# Editing a minibinder against a Thermosporothrix DinB-like protein

The starting design was an 84-residue helical minibinder that laid a loop and its second and third helices against a DinB-like domain-containing protein from Thermosporothrix.

Target sequence: MDSRNILYPTIKRNTGVILQQTDTLKNEDSFLQPPVRGNCMNWILGHILCFRERMLFILGNTQLALPETTRTLYTRDSEPITRYDPQLPTLEQLLSELKRAQALLKESLQAATPELLTQEVNGDTVLSLLHQMVWHETYHVGQLELLRQLAGTNDKVI

Starting binder: SRRDRRLYEEAVRILERAAGFPLSGFVANAGEMSADAYVRQLASIIAFLVTEIGLDPESVVRSAPPDVRRLLERALRRYERARR

Computed backbone of the complex, before any changes:
């Protein structure tokens, strides 16, 4: 069974959902705050992007080349993002980078050998770690529907 | 060269152990590259590990075997120049 055929279709589907849930939104909309504990859309998309870079590093690929500032903006312990700041990628920039990350992941997963995928780190195989990271990305993609509604769209895009 | 490739692979393994982050993809995908390309790749890995897990790259470089240390020193200098 070719594990690339399982992981990549999910990544591709997630990018599709990201594009649907962000369609018609402006950059300002991505900073809207939920009325409960949670992160804005800008943070969620940046967090997914940084994890895509992490997956690429696990696969031996440095080509996404996110700036150091971007890598630090979207950690679990990062400062809350409540409004646009010139340091922050815009919604358009995040979407462009997520598409570029998808293309790089396609290449890296196609090139991955069974020998790489079965390597173990701390009791997990590389393949298992990649599945966990795709699960994590999907969890965050699921948050986008409610965040979209903060813009008052009141629609169902999926 | 084959020697440069072996030193690069050893450097990657040293960084992997120090970081506790899986880097075996860089060993598995190591093709024939110029010595400068290996340095650039190691510098990129160092930059990532500094932000990702707070790696202290000077400590890793100091503890490396001499011939690997020289390669890691080149990568560290490149990483530091890029931050200025």
């Amino acid at each position: 069974m070719d594990s690339r055929n399982i992981l990549y279709p999910t990544i591709k589907r997630n990018t599709g959902v990201i594009l649907q849930q962000t369609d018609t939104l402006k950059n300002e909309d991505s900073f809207l705050q939920p009325p409960v504990r949670g992160n804005c859309m800008n943070w969620i998309l940046g967090h997914i992007l940084c994890f895509r870079e992490r997956m690429l590093f696990i696969l031996g690929n440095t080509q996404l080349a996110l700036p150091e500032t971007t890598r630090t903006l979207y950690t679990r312990d990062s400062e809350p993002i409540t409004r646009y700041d010139p340091q922050l990628p815009t919604l358009e920039q995040l979407l462009s980078e997520l598409k570029r990350a998808q293309a790089l992941l396609k290449e890296s997963l196609q090139a991955a050998t069974p020998e790489l995928l079965t390597q173990e780190v701390n009791g997990d195989t590389v393949l298992s770690l990649l599945h966990q990271m795709v699960w994590h990305e999907t969890y965050h993609v699921g948050q986008l529907e409610l965040l979209r509604q903060l813009a008052g769209t009141n629609d169902k895009v999926i | 060269s084959r020697r440069d490739r072996r030193l690069y692979e050893e450097a990657v393994r040293i960084l992997e152990r120090a970081a506790g982050f899986p880097l075996s993809g860089f060993v598995a995908n190591a093709g024939e590259m110029s010595a400068d390309a290996y340095v650039r790749q190691l510098a990129s890995i160092i930059a990532f590990l500094v932000t990702e897990i707070g790696l202290d790259p000077e400590s890793v470089v100091r503890s490396a075997p001499p011939d690997v240390r020289r390669l890691l020193e080149r990568a560290l200098r490149r990483y530091e120049r890029a931050r200025r």

Every structure and outcome here reflects a computed view of the interface, with nothing measured at the bench.

At the centre, binder residues Phe21, Phe26 and Phe48 gathered around target Phe57, while binder Pro22 rested on target Ile58 and Val121. Around them, binder Asn29 hydrogen-bonded to the backbone of target Leu59, and binder Gln41 to target Thr62. Salt bridges joined binder Glu52 to target Arg54 and binder Arg83 to target Glu68. This design served as the first reference, the running best on which each edit was made and judged.

## Round 1: Phe21Tyr

If I had to sum up the prediction for Phe21Tyr, it would be much worse. The phenylalanine, in the binder's loop, had lain against target Arg54, Phe57 and Ile58. Tyrosine kept only Arg54, and the binder sat differently. The added hydroxyl may have been hard to accommodate in this particular setting.

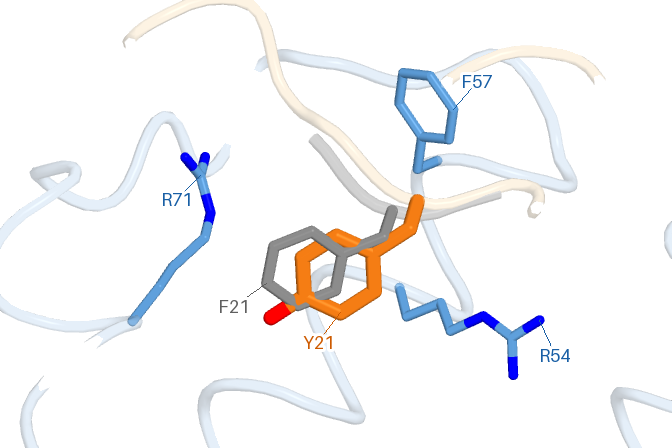
Phe21Tyr with the old binder laid onto the new pose, showing the old side chain in gray, the new in orange, and target Arg54, Phe57 and Arg71 in blue. Throughout, dashed lines are the polar contacts of just the one model drawn; some don't hold up in repeat predictions, and the text doesn't count them.

## Round 2: Ser24Ile

With Ser24Ile on the binder, predicted affinity fell below the reference. Serine, in the second helix, had touched target Gln119, and isoleucine reached Leu116 as well. Binder Gly25 gained a backbone hydrogen bond with target Ile58 and binder Phe48 met target Glu53, but binder Gln41 lost its bond to target Thr62. These mixed changes did not clearly explain the decline.

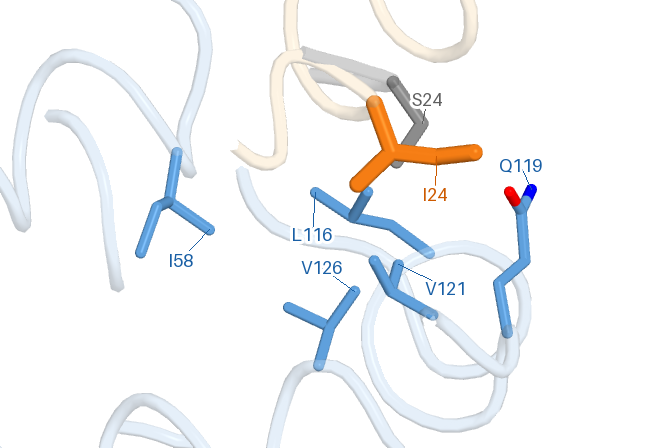
Ser24Ile beside target Ile58, Leu116, Gln119, Val121 and Val126.

## Round 3: Asn29His

Asn29His made predicted binding weaker. Histidine at this second-helix position touched target Ala111 but gave up the hydrogen bond to the backbone of target Leu59. The ring probably could not place a polar group where the asparagine amide had held one.

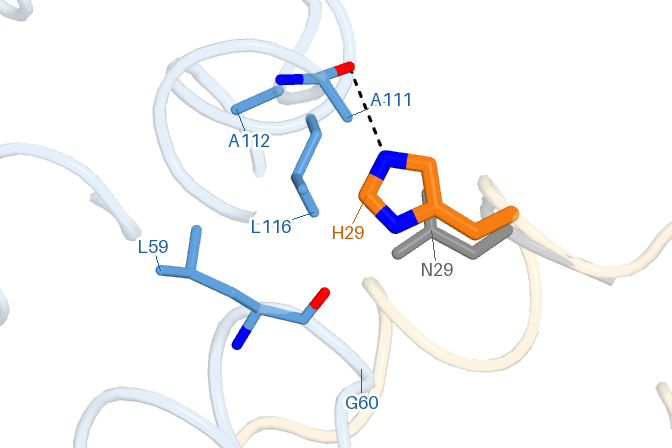
Asn29His with target Leu59, Gly60, Ala111, Ala112 and Leu116.

## Round 4: Gly25Trp

Under Gly25Trp, the modelled interaction was strongly disfavoured. Glycine, in the binder's second helix, had only grazed target Ile58, Leu59, Gly60 and Leu116. With tryptophan there, the binder could not be placed reliably. The helix likely ran too close to the target to admit an indole.

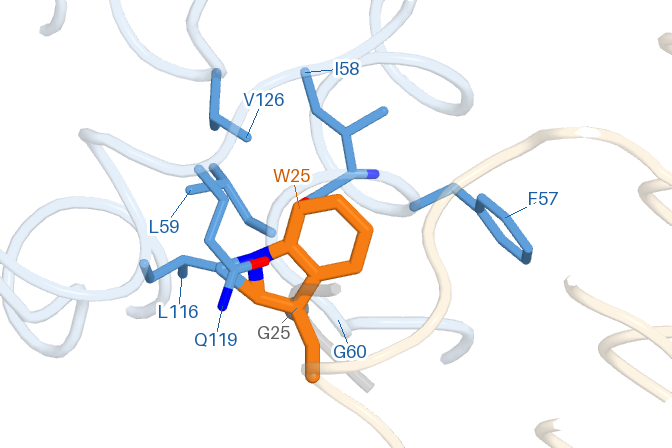
Gly25Trp among target residues including Ile58, Leu59, Gly60 and Leu116.

## Round 5: Gly25Gln

The computed verdict on Gly25Gln was, in short, far worse. Glutamine did settle against target Leu59, Gly60 and Leu116, and other contacts appeared elsewhere. However, binder Phe21 came off target Arg54, binder Pro22 left target Ile58, and binder Asn29 lost its hydrogen bond. Even a flexible side chain seemed to fit only by unseating its neighbours.

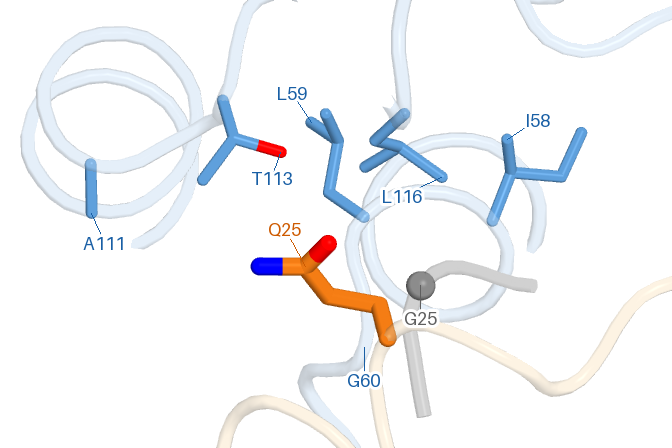
Gly25Gln with target Ile58, Leu59, Gly60, Ala111, Thr113 and Leu116.

## Round 6: Asn29Asp

The binder carrying Asn29Asp had lower predicted affinity than the reference. Aspartate found no lasting partner, and new packing of binder Leu23 and Ile45 against target Phe57 did not compensate. Asparagine can donate a hydrogen bond to a backbone carbonyl, whereas a charged aspartate cannot, which plausibly explained the lost link to target Leu59.

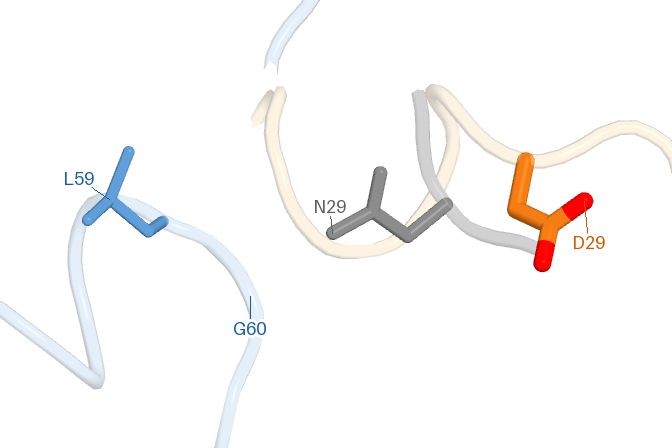
Asn29Asp next to target Leu59 and Gly60.

## Round 7: Phe26Leu

Phe26Leu made modelled binding much weaker. From the second helix, the ring had spanned target Phe57, Gly60 and Thr62. Leucine reached only Gly60, and binder Ser44 also slipped off target Thr62. Hydrophobic character alone was apparently insufficient without the ring's reach and flat face.

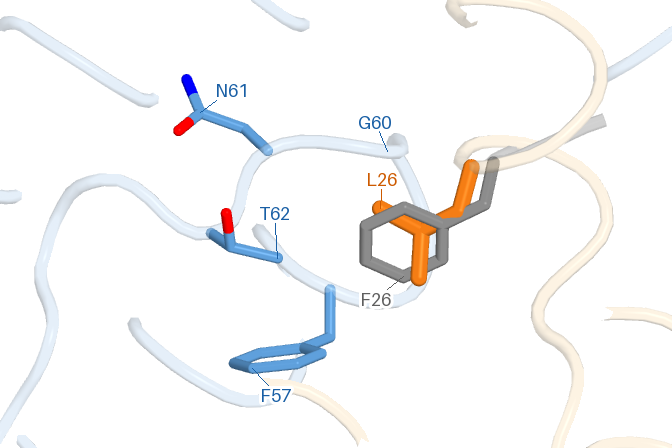
Phe26Leu facing target Phe57, Gly60, Asn61 and Thr62.

## Round 8: Gly25Asp

With Gly25Asp, association was predicted to be heavily disfavoured. Where glycine had skimmed the target from Ile58 to Gly60, aspartate left no dependable binding arrangement. Burying a charge may have added to the cost, but since tryptophan and glutamine had also fared badly, lack of room was the simplest reading.

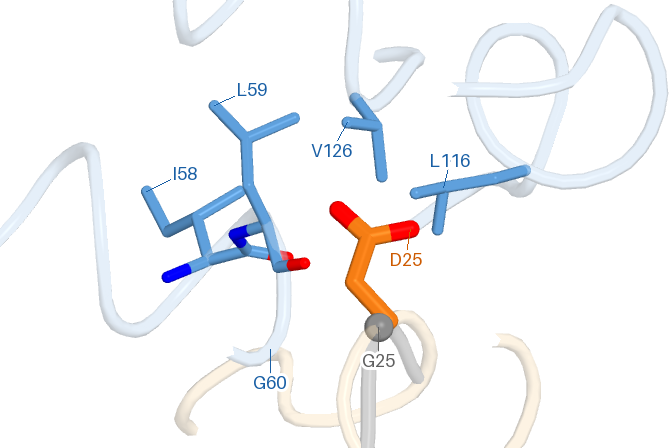
The Gly25Asp variant laid onto the earlier design's pose, with target Ile58, Leu59, Gly60, Leu116 and Val126.

## Round 9: Phe26Trp

Put briefly, Phe26Trp was predicted to be much worse. No trustworthy pose emerged, so there were no new contacts to compare. Taken with the leucine result, this suggested that the surface formed by target Phe57, Gly60 and Thr62 suited a phenyl ring closely, with leucine too small and tryptophan too bulky.

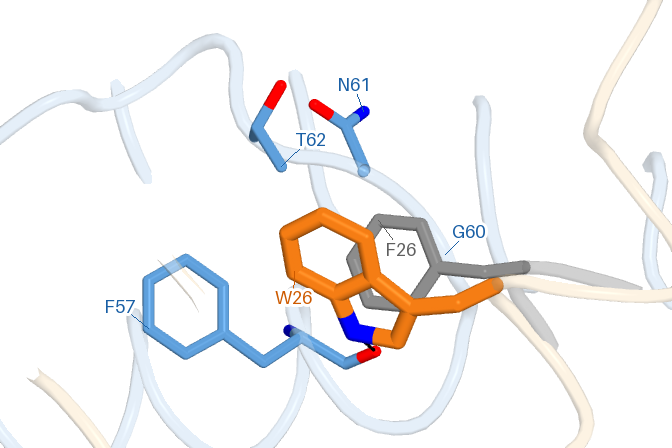
Phe26Trp with target Phe57, Gly60, Asn61 and Thr62.

## Round 10: Phe48Val

With Phe48Val on the binder, computed affinity dropped far below the reference. Valine, on the third helix, still touched target Phe57 and Arg71 but no longer reached Arg54. Binder Leu23 and Ile45 picked up target Phe57 without rescuing the design. An aromatic face can lie along arginine side chains, and the short, branched valine probably covered too little of that surface.

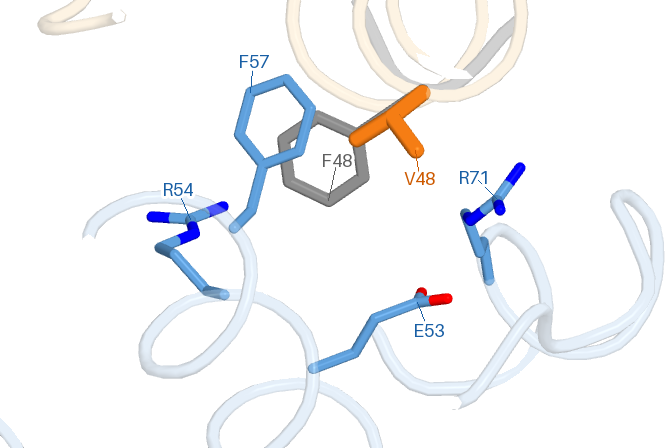
Phe48Val amid target Glu53, Arg54, Phe57 and Arg71.

## Round 11: Arg83Gln

Arg83Gln weakened the expected binding. The salt bridge from the binder's fifth helix to target Glu68 became a hydrogen bond, and binder Gln41 lost its bond to target Thr62. Since glutamine still reached the same partner, the positive charge was likely what it failed to replace.

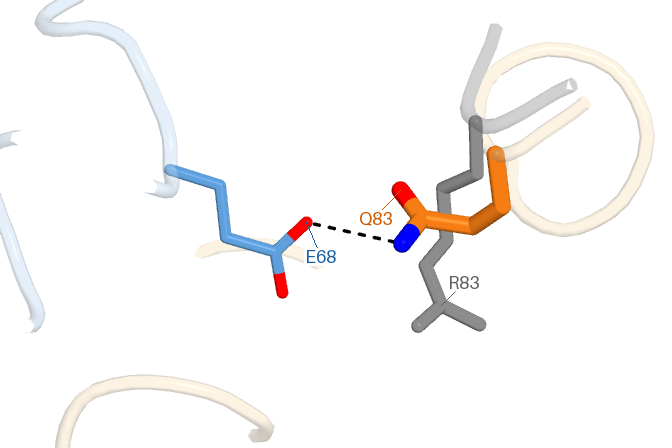
Arg83Gln opposite target Glu68.

## Round 12: Ser24Tyr

Under Ser24Tyr, the predicted interaction was essentially unaffected. Tyrosine kept the contact with target Gln119, lay against Glu115 and Leu116, and hydrogen-bonded to Glu115. There was evidently room for a large side chain, so size alone could hardly explain the isoleucine result. The extra contacts brought no clear benefit, and the starting design remained the reference.

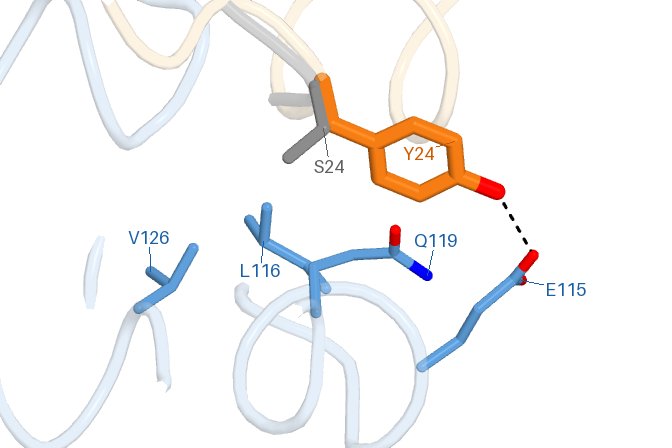
Ser24Tyr alongside target Glu115, Leu116, Gln119 and Val126.

## Round 13: Glu52Ser

In a word, the prediction for Glu52Ser was better. This third-helix position gave up its salt bridge with target Arg54 and instead hydrogen-bonded to that residue through its own backbone. Binder Ser24 gained a hydrogen bond to target Gln119, and the backbones of binder Gly25 and target Ile58 bonded, although binder Gln41 let go of target Thr62.

The shorter side chain may have let the binder seat more comfortably, outweighing the loss of a charge pair. The edit was carried forward in the new reference.

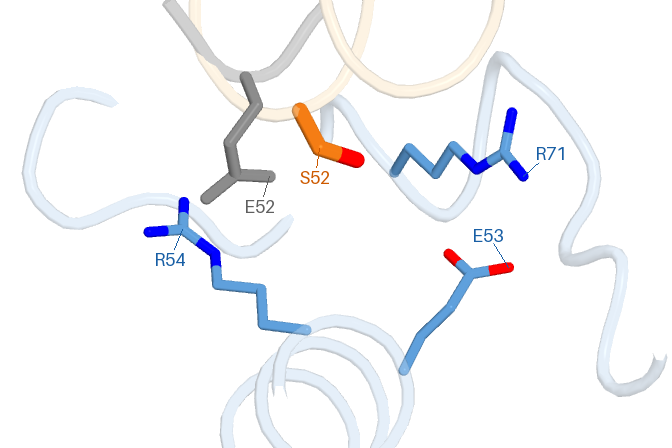
Glu52Ser near target Glu53, Arg54 and Arg71.

## Round 14: Phe21Tyr

With Phe21Tyr on the binder that now carried Ser52, predicted affinity roughly matched the reference. Tyrosine lay against target Arg54 and Ile58 and hydrogen-bonded to the Arg54 backbone. It lost target Phe57, and binder Phe48 lost target Arg71.

The same edit had been very costly in round 1, and the backgrounds differed only at binder position 52. Both positions contacted target Arg54, so removing the glutamate may have let the hydroxyl find a partner there. The reference kept Phe21.

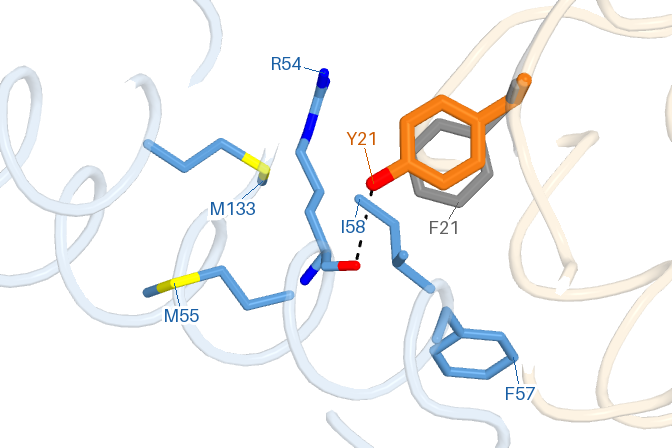
Phe21Tyr with target Arg54, Met55, Phe57, Ile58 and Met133.

## Round 15: Ser52Ala

Ser52Ala made no appreciable difference to predicted binding. Alanine preserved the backbone hydrogen bond to target Arg54 and touched target Arg71, while binder Phe48 met target Glu53. The serine hydroxyl therefore looked dispensable, and the earlier gain more likely came from replacing glutamate with something small and uncharged. Ser52 stayed.

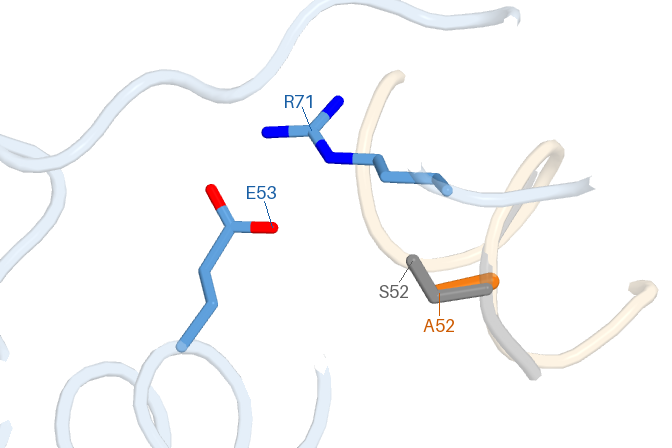
Ser52Ala beside target Glu53 and Arg71.

## Round 16: Ser44Lys

Under Ser44Lys, the modelled interaction with the target was favoured. Lysine, on the third helix, rested against target Thr62 just as serine had, so the contacts did not explain the gain. Its longer chain may have covered more of that target loop, but no new salt bridge appeared. The edit was kept.

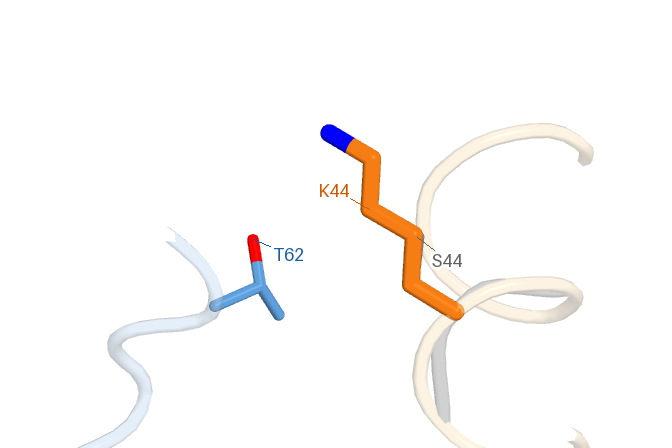
Ser44Lys against target Thr62.

## What the target wants from a binder

The best design overall was Ser44Lys/Glu52Ser, which was predicted to bind better than the start and had a convincingly defined interface.

Final binder: SRRDRRLYEEAVRILERAAGFPLSGFVANAGEMSADAYVRQLAKIIAFLVTSIGLDPESVVRSAPPDVRRLLERALRRYERARR

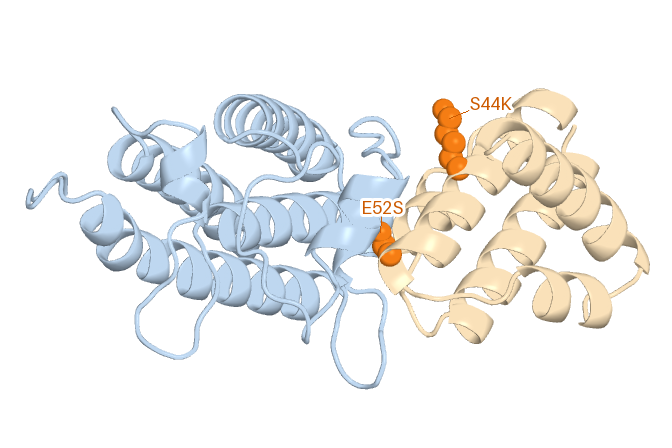
The whole final complex, with the target pale blue, the binder pale orange and the Ser44Lys/Glu52Ser side chains as orange spheres.

The predictions favoured an aromatic core of binder Phe21, Phe26 and Phe48 around target Phe57. Leucine or tryptophan at 26 and valine at 48 were very costly, and tyrosine at 21 was tolerated only once Glu52 had become serine. They also favoured glycine at binder position 25, whose backbone bonded to target Ile58 in the final design. Bulky, polar and acidic replacements there all did much worse.

Around that core, the predictions preferred binder Asn29 to histidine or aspartate, a positive Arg83 opposite target Glu68, and lysine to serine at binder position 44, beside target Thr62. Binder position 24 accepted serine or tyrosine but did worse with isoleucine. At binder position 52, they favoured a small, neutral residue that met target Arg54 through its backbone, even over a glutamate that formed a salt bridge.